Interviewer: The target is the bacterial peroxyureidoacrylate/ureidoacrylate amidohydrolase RutB: MKKALVIIDLINDIIDIKGKIPSCAEQVSTHHIIHNANIAIQWAKENNIPCIFVKVGFQSSYLELPHQSPMFGKAQQYRALELGQWGTEFHPDLMVNKDDMVITKPRVNPFYNTALDSVLRANAITDVYFCGVSTCWAIQSAVRDAHDRDYCVHIISDACTSATEQEHQRSLAMLSRIATLHQAKTLDT

The starting design is a 94-residue minibinder: GLRQVRRVVRESQALLAEHAADLPDDVVDNVRFFLDFWAEALGPDDDSGVVNRDSGFAPLFPVDDPAYVRSFLRALFRHYAEYPVFREMDRLLD

Folding the sequences together gives this model.
């Protein structure tokens, strides 16, 4: 088993207009990101490729919150990204099974202070496929970190988005130098 | 431009306040939250082009991109389009 699919931050606070920080909500809807992510998830399941779902979030105490962070520092004030609440639940249409691995990350990068690398190594993964949001933040950090860990890195580009199409395309242009870009419908058929 | 979206936010705040008694509390609270966020992030109605990147979650949003702000507001207003006041707010973005 050589491939893994890592699905990042498709959670209500970020991708639903009623979320606390719905920066990607319009783009997720317009570009059918959940639908495309589900195509990738179905491909993974049909090929015995492990799916690893990742969410950013903080405990209700917010003890892990970096108060000085421009990005995260006000999360407690707004009760944003609170674990156990609707905002950190996955989108209801996302194909998440009860037995799928879920990793909670305290920062942008899914490798930072998580078991992600240990899980990938324990399963002898050589090729990591990323999808989710946002292309210019969590995906960008994940791809660059995975490349530095000597993984073969893949991005399912139509299952990723950012706040704007421009941010998304600029990120893909940079990342395509170190990762293979895919469309969900044409994954290894 | 930025000046237009600043004006739409303020006009939308006024419309929301005018109609709040006729709307469910949760709808009013949610729309007010984002209108207040954008009012603070976009700053005063002037020609400066200067936005407040330190306001709320402004660093997570491309607050200096008027096309993004219009798209966000349009998605917000259309989500609540069953209420006529939000269809009116959506038309301000045209």
């Amino acid at each position: 088993m050589k491939k893994a699919l890592v699905i990042i931050d498709l959670i209500n606070d970020i991708i639903d207009i009623k979320g606390k920080i719905p920066s990607c909500a319009e783009q997720v809807s317009t570009h059918h990101i959940i639908h495309n992510a589900n195509i990738a998830i179905q491909w993974a399941k049909e090929n015995n490729i492990p799916c690893i779902f990742v969410k950013v979030g903080f405990q209700s105490s917010y003890l892990e919150l970096p108060h000085q962070s421009p990005m995260f520092g006000k999360a407690q004030q707004y009760r944003a990204l609170e674990l156990g609440q609707w905002g950190t639940e996955f989108h209801p249409d996302l194909m998440v099974n009860k037995d799928d691995m879920v990793i909670t990350k305290p920062r942008v990068n899914p490798f930072y202070n998580t078991a992600l690398d240990s899980v990938l190594r324990a399963n002898a993964i050589t090729d990591v496929y990323f999808c989710g949001v946002s292309t210019c933040w969590a995906i960008q950090s994940a791809v660059r970190d995975a490349h530095d860990r000597d993984y073969c890195v893949h991005i399912i580009s139509d299952a990723c988005t950012s706040a704007t199409e421009q941010e998304h395309q600029r990120s893909l242009a940079m990342l395509s130098r170190i990762a293979t870009l895919h469309q969900a419908k044409t994954l290894d058929t | 431009g930025l000046r237009q979206v600043r004006r739409v936010v303020r006009e939308s705040q006024a419309l929301l306040a005018e109609h709040a008694a006729d709307l469910p509390d949760d709808v009013v609270d949610n729309v007010r939250f984002f209108l207040d966020f954008w009012a603070e992030a976009l700053g005063p109605d002037d020609d400066s082009g200067v936005v407040n990147r330190d306001s709320g979650f402004a660093p997570l949003f491309p607050v200096d991109d008027p096309a993004y702000v219009r798209s966000f507001l349009r998605a917000l207003f259309r989500h609540y389009a069953e209420y006529p006041v939000f269809r009116e707010m959506d038309r301000l973005l045209d």

Where do they meet?

Designer: A binder loop lays Phe57, Leu60 and Phe61 around the target's Ile21, while the binder's third helix covers the target's Ile17 and Pro22. These structures, and every effect on binding, are judgments from a computer model, not measurements.

Interviewer: With that design as the reference, what does A75H do?

Designer: The binder's Ala75, in helix 3, only grazes the target's Ile17 and Glu26. This mutant ranks far better and becomes the reference. Histidine rests against both residues and the target's Ala25, probably filling space that a methyl group leaves empty.

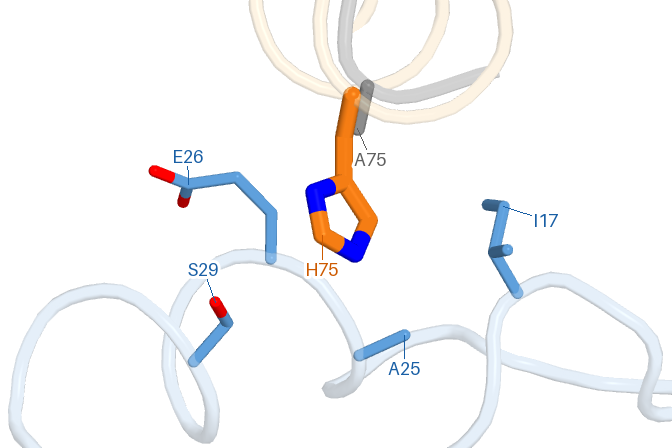
A75H, with the old side chain gray, the new one orange, and target Ile17, Ala25, Glu26 and Ser29 blue. Each close-up shows one of several predicted models, with close polar atoms joined by dashes; the discussion ignores those that don't recur across predictions.

Interviewer: And F34N, in helix 2?

Designer: The binder's Phe34 lies against the target's Pro22. Predicted binding is improved, so the replacement stays. Asparagine merely brushes target Ile17 and Pro22, but the binder's Phe33 now reaches target Lys20. Removing bulk may let the helix settle more comfortably.

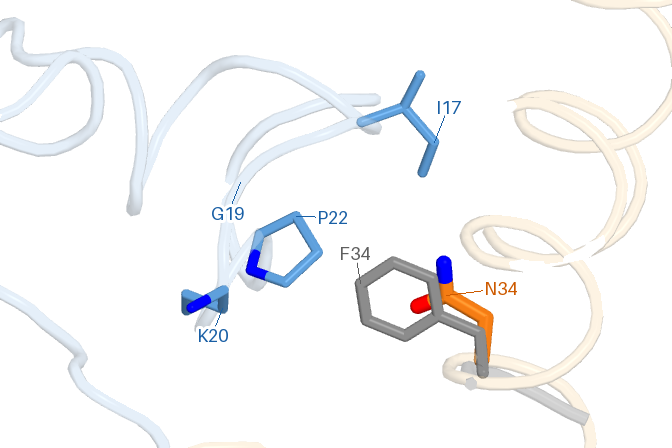
F34N beside target Ile17, Gly19, Lys20 and Pro22.

Interviewer: What about S55A together with H75F?

Designer: The binder's loop residue Ser55 skims target Lys74, and His75 touches target Ile17, Ala25 and Glu26. The pair ranks better and is carried forward. Ala55 still skims Lys74, Phe75 adds target Ser29 to histidine's contacts, and binder Leu60 gains target Trp137. A more hydrophobic ring plausibly suits the patch around Ile17, though neither replacement can be credited alone.

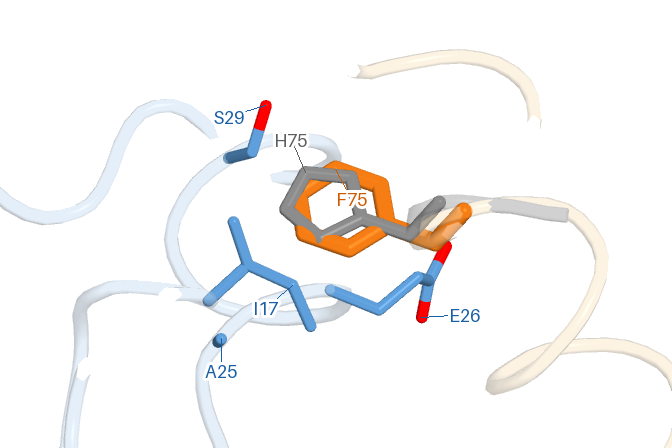
H75F beside target Ile17, Ala25, Glu26 and Ser29.

Interviewer: How does L60F fare?

Designer: In the binder's loop, Leu60 meets the target's Ile21, Met71 and Trp137. Predicted binding is essentially unchanged, and the reference stands. The ring trades Trp137 for the target's Phe72, and binder Pro59 picks up Met71, apparently an even exchange of hydrophobic contacts.

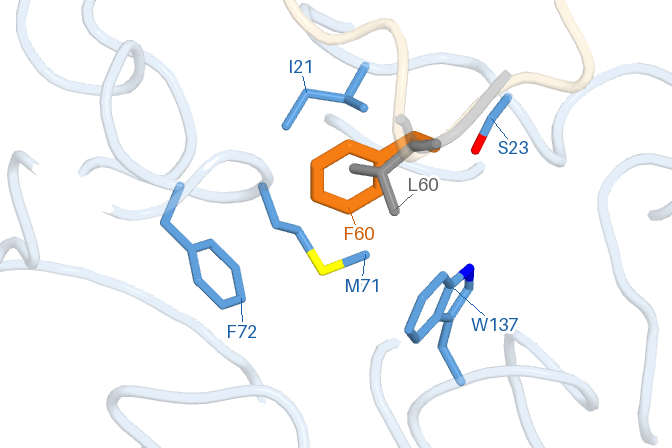
L60F among target Ile21, Ser23, Met71, Phe72 and Trp137.

Interviewer: And L60I?

Designer: This replaces the same leucine, with the same partners, by its isomer. It ranks about level, so leucine stays. Isoleucine holds target Ile21 and Met71 without Trp137, suggesting that the tryptophan contact is dispensable.

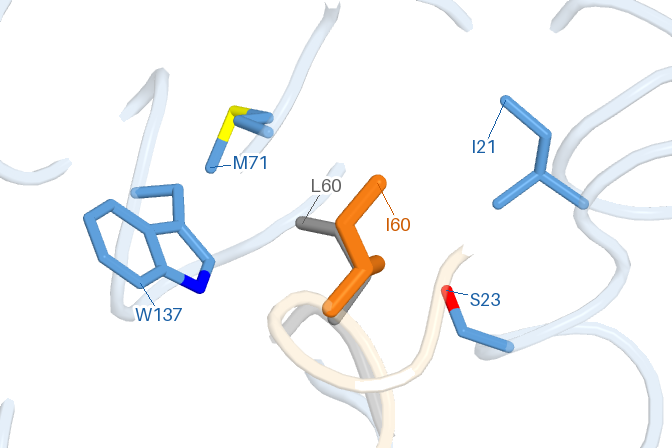
L60I among target Ile21, Ser23, Met71 and Trp137.

Interviewer: What happens next door, with P59E?

Designer: The binder's Pro59 sits against the target's Pro70. The mutant ranks worse and is dropped. Glutamate still touches Pro70, while binder Leu60 loses target Trp137. Proline's rigidity may help shape the loop, or a charge may be unwelcome against a nonpolar ring.

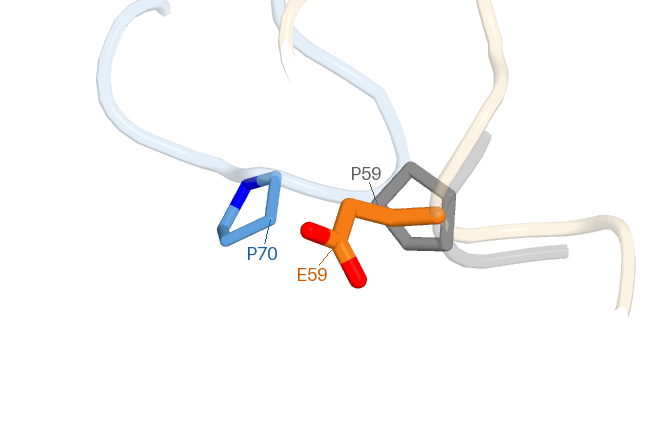
P59E beside target Pro70.

Interviewer: What does F75Y change?

Designer: The binder's Phe75 covers target Ile17, Ala25, Glu26 and Ser29. There is no appreciable change in predicted binding, and phenylalanine remains. Tyrosine covers the same residues, so its hydroxyl seems to be tolerated without adding anything.

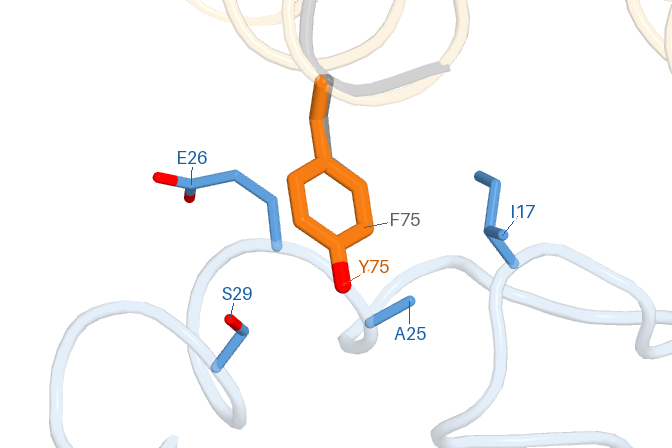
F75Y beside target Ile17, Ala25, Glu26 and Ser29.

Interviewer: How about F72W with L76P?

Designer: Both binder residues touch target Ile17 from helix 3, and Phe72 also meets target Pro22. Predicted binding is sharply reduced, so neither is kept. Trp72 leaves Ile17 for target Glu26, and Pro76 hardly reaches Ile17. The binder's loop loses contacts with target Ile21, Trp137 and Ala163, although binder Asp26 gains a salt bridge to target Lys18. Proline could distort the helix and tryptophan could crowd the site, but their effects cannot be separated.

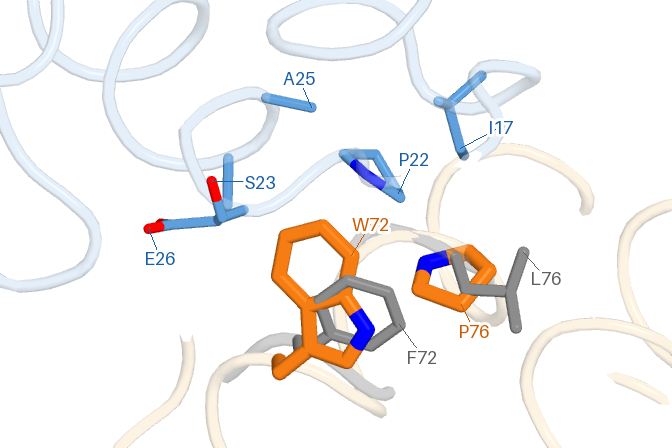
F72W and L76P near target Ile17, Pro22, Ser23, Ala25 and Glu26.

Interviewer: And G49D with F75L?

Designer: The binder's Gly49 is a loop residue with no lasting target contact, while Phe75 spans the patch from target Ile17 to Ser29. This mutant ranks worse and is set aside. Leucine misses Ser29, and binder Asn30 loses a hydrogen bond to the Ile17 backbone, though new contacts form with target Thr164 and Glu26. Losing the broad ring is a plausible cause, but this pair alone cannot show it.

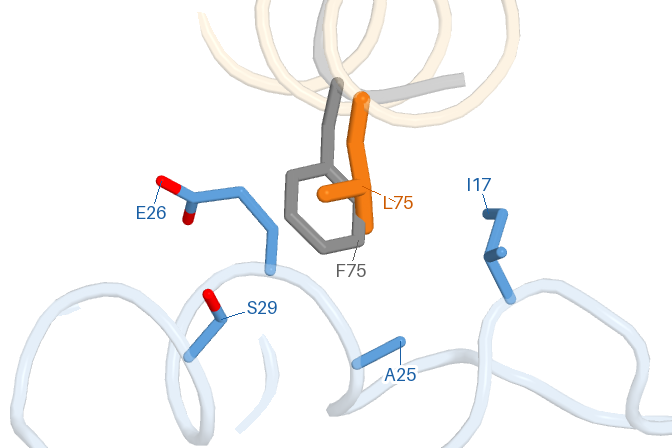
F75L beside target Ile17, Ala25, Glu26 and Ser29.

Interviewer: What of D54R with F75W?

Designer: The binder's loop residue Asp54 makes a backbone hydrogen bond with target Lys74, and Phe75 sits on the patch just described. The pair ranks far below the reference and is discarded. Arg54 retains the bond, but Trp75 misses target Ser29. Binder Phe57 loses Lys74 and binder Phe72 loses target Ile17, while binder Ser71 gains a hydrogen bond to target Glu26. An oversized ring may displace its neighbours, and arginine may be repelled by the lysine.

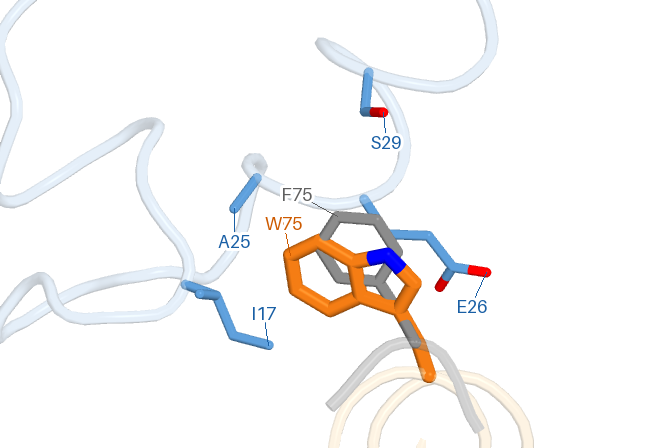
F75W beside target Ile17, Ala25, Glu26 and Ser29.

Interviewer: And D54Q by itself?

Designer: Here the aspartate bonded to target Lys74 gives way to a neutral residue. Predicted binding is about the same, leaving the reference as it is. The backbone hydrogen bond persists, so a negative charge appears unnecessary here.

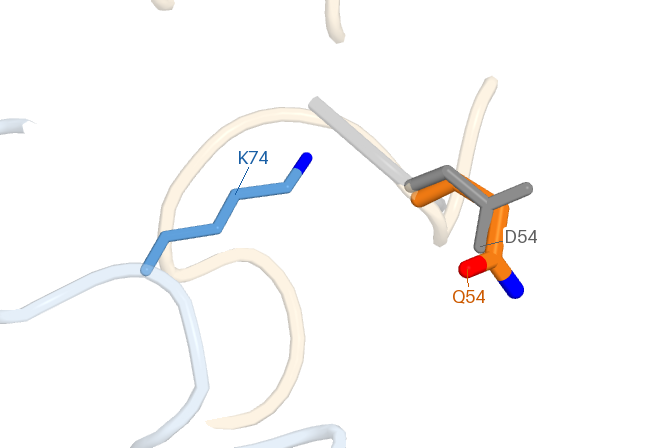
D54Q beside target Lys74.

Interviewer: How do Y68H and L76F do together?

Designer: In helix 3, the binder's Tyr68 hydrogen-bonds to the backbone of target Ser23 and leans on target Ala163 and Thr164. Binder Leu76 touches target Ile17. Predicted binding is greatly reduced, and both replacements are dropped. His68 keeps the packing but loses the hydrogen bond, and Phe76 still meets Ile17. Binder Leu60 leaves target Ile21, and binder Pro62 shifts from Ala163 to Thr164. Histidine is probably too short for the bond, though extra bulk at 76 may also matter.

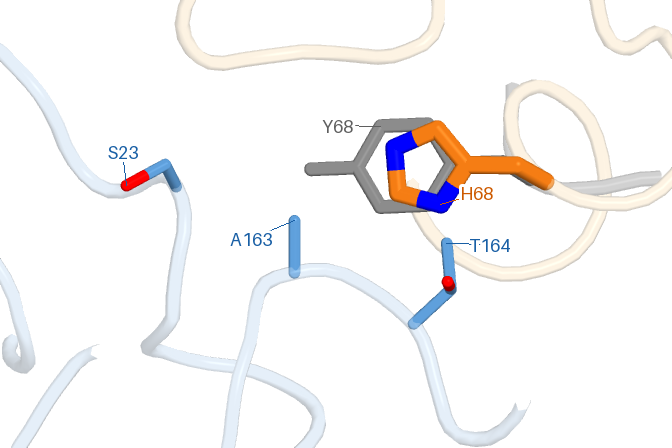
Y68H beside target Ser23, Ala163 and Thr164.

Interviewer: What about D29E?

Designer: The binder's Asp29, in helix 2, has no consistent partner on the target. The mutant ranks alongside the reference and is not adopted. Glutamate finds no partner either, and binder Leu60 again loses target Trp137 at no evident cost.

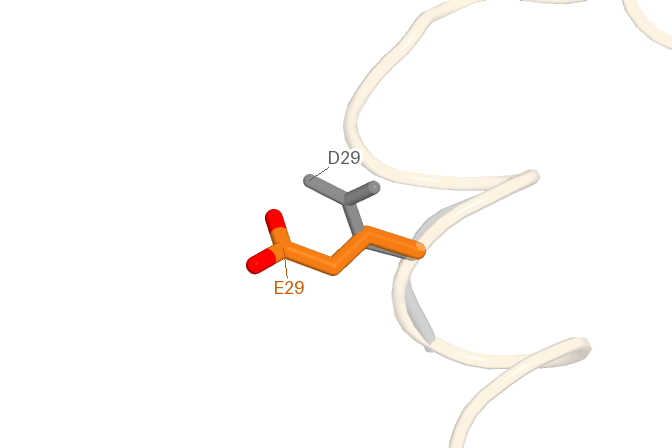
D29E, with no target residue close enough to be drawn.

Interviewer: And A55P with H79L?

Designer: The binder's Ala55 brushes target Lys74, and His79, in helix 3, touches target Ile17. Predicted binding is reduced, so the reference holds. Leu79 keeps Ile17, Pro55 makes a backbone hydrogen bond with target Tyr78, and binder Pro59 gains target Met71 and Trp137. However, binder Phe57 loses Lys74 and Leu60 loses target Ile21. Proline may reshape the loop unfavorably, but a cost from Leu79 cannot be excluded.

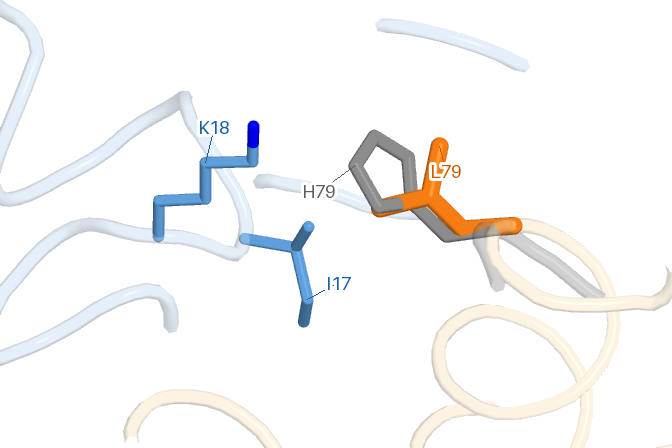
H79L beside target Ile17 and Lys18.

Interviewer: What does G49D do alone?

Designer: The binder's Gly49 makes no stable contact with the target. Predicted binding is effectively unchanged, and glycine stays. Aspartate makes no stable contact either, and its neutral result points to F75L as the likely liability in the earlier pair.

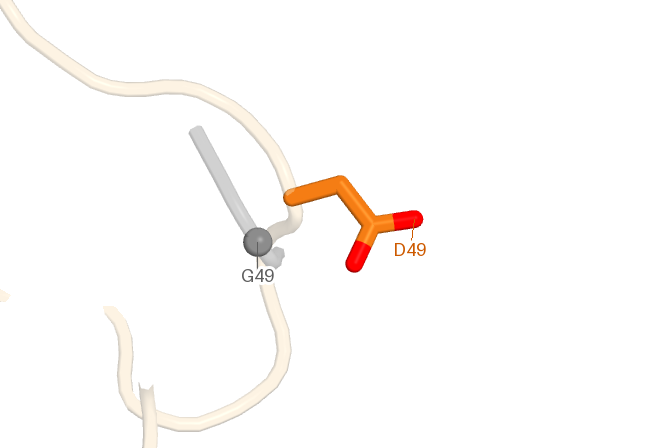
G49D, with no target residue close enough to be drawn.

Interviewer: How about P59G with F75A?

Designer: The binder's Pro59 rests on target Pro70, and Phe75 on target Ile17, Ala25, Glu26 and Ser29. This mutant ranks far worse and is rejected. Gly59 has no steady contact, Ala75 only grazes Ile17, binder Asn30 loses its hydrogen bond, and Leu60 loses target Trp137. Both replacements remove packing surface, and the earlier mutants suggest that both could contribute.

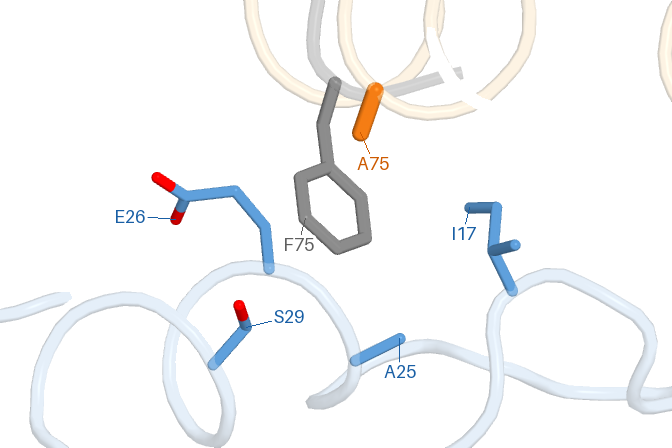
F75A beside target Ile17, Ala25, Glu26 and Ser29.

Interviewer: And A21D?

Designer: The binder's Ala21, in helix 1, has no regular contact with the target. The ranking is about the same, so alanine is retained. Aspartate also stays out of the interface, which probably explains the indifference.

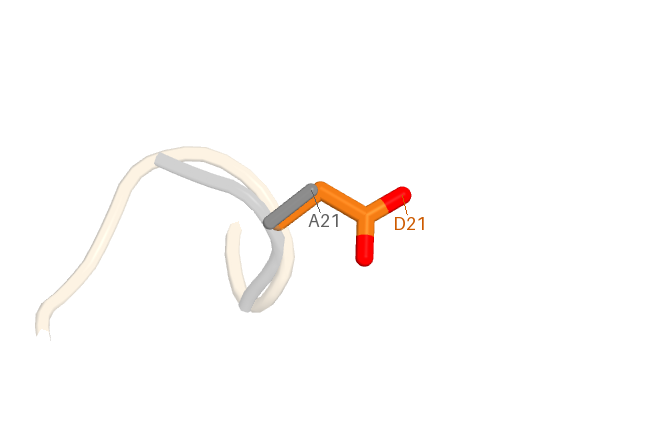
A21D, with no target residue close enough to be drawn.

Interviewer: Which design ranks best overall?

Designer: The one carrying F34N, S55A and A75F, the last by way of histidine. It ranks far better than the start, and its interface is predicted with confidence.

Its sequence is: GLRQVRRVVRESQALLAEHAADLPDDVVDNVRFNLDFWAEALGPDDDSGVVNRDAGFAPLFPVDDPAYVRSFLRFLFRHYAEYPVFREMDRLLD

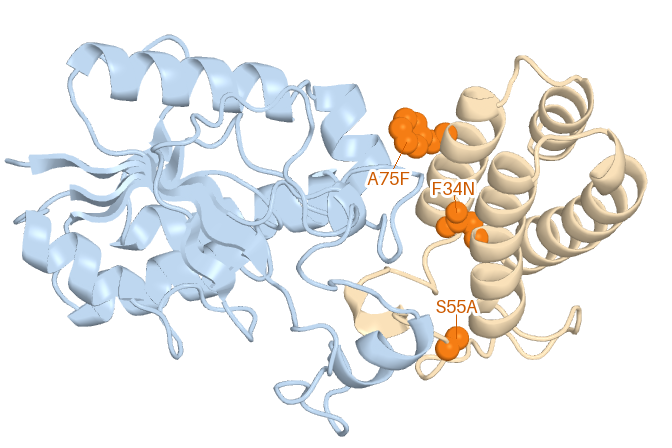
The final complex, with the target pale blue, the binder pale orange, and side chains that differ from the start as orange spheres.

Interviewer: So what does this target want from a binder?

Designer: The predictions favor hydrophobic cover over the target's Ile17, Ile21 and Pro22. The binder's loop supplies Phe57, Phe61 and a nonpolar residue at 60, where leucine, isoleucine and phenylalanine all serve, with proline preferred to glutamate at 59. Helix 3 supplies Phe72, Leu76, His79 and a medium-sized aromatic at 75, phenylalanine or tyrosine, reaching from target Ile17 to Ser29. Binder Tyr68 and Asn30 add hydrogen bonds to the target's backbone. Asparagine is favored over phenylalanine at binder position 34, and 54 accepts aspartate or glutamine.

The predictions argue against shrinking the binder's side chain at 75. Tryptophan at 72 or 75, proline at 55 or 76, Arg54, His68, Phe76 and Leu79 also call for caution, although each appears only in a double mutant. Acidic replacements outside the interface bring no predicted gain.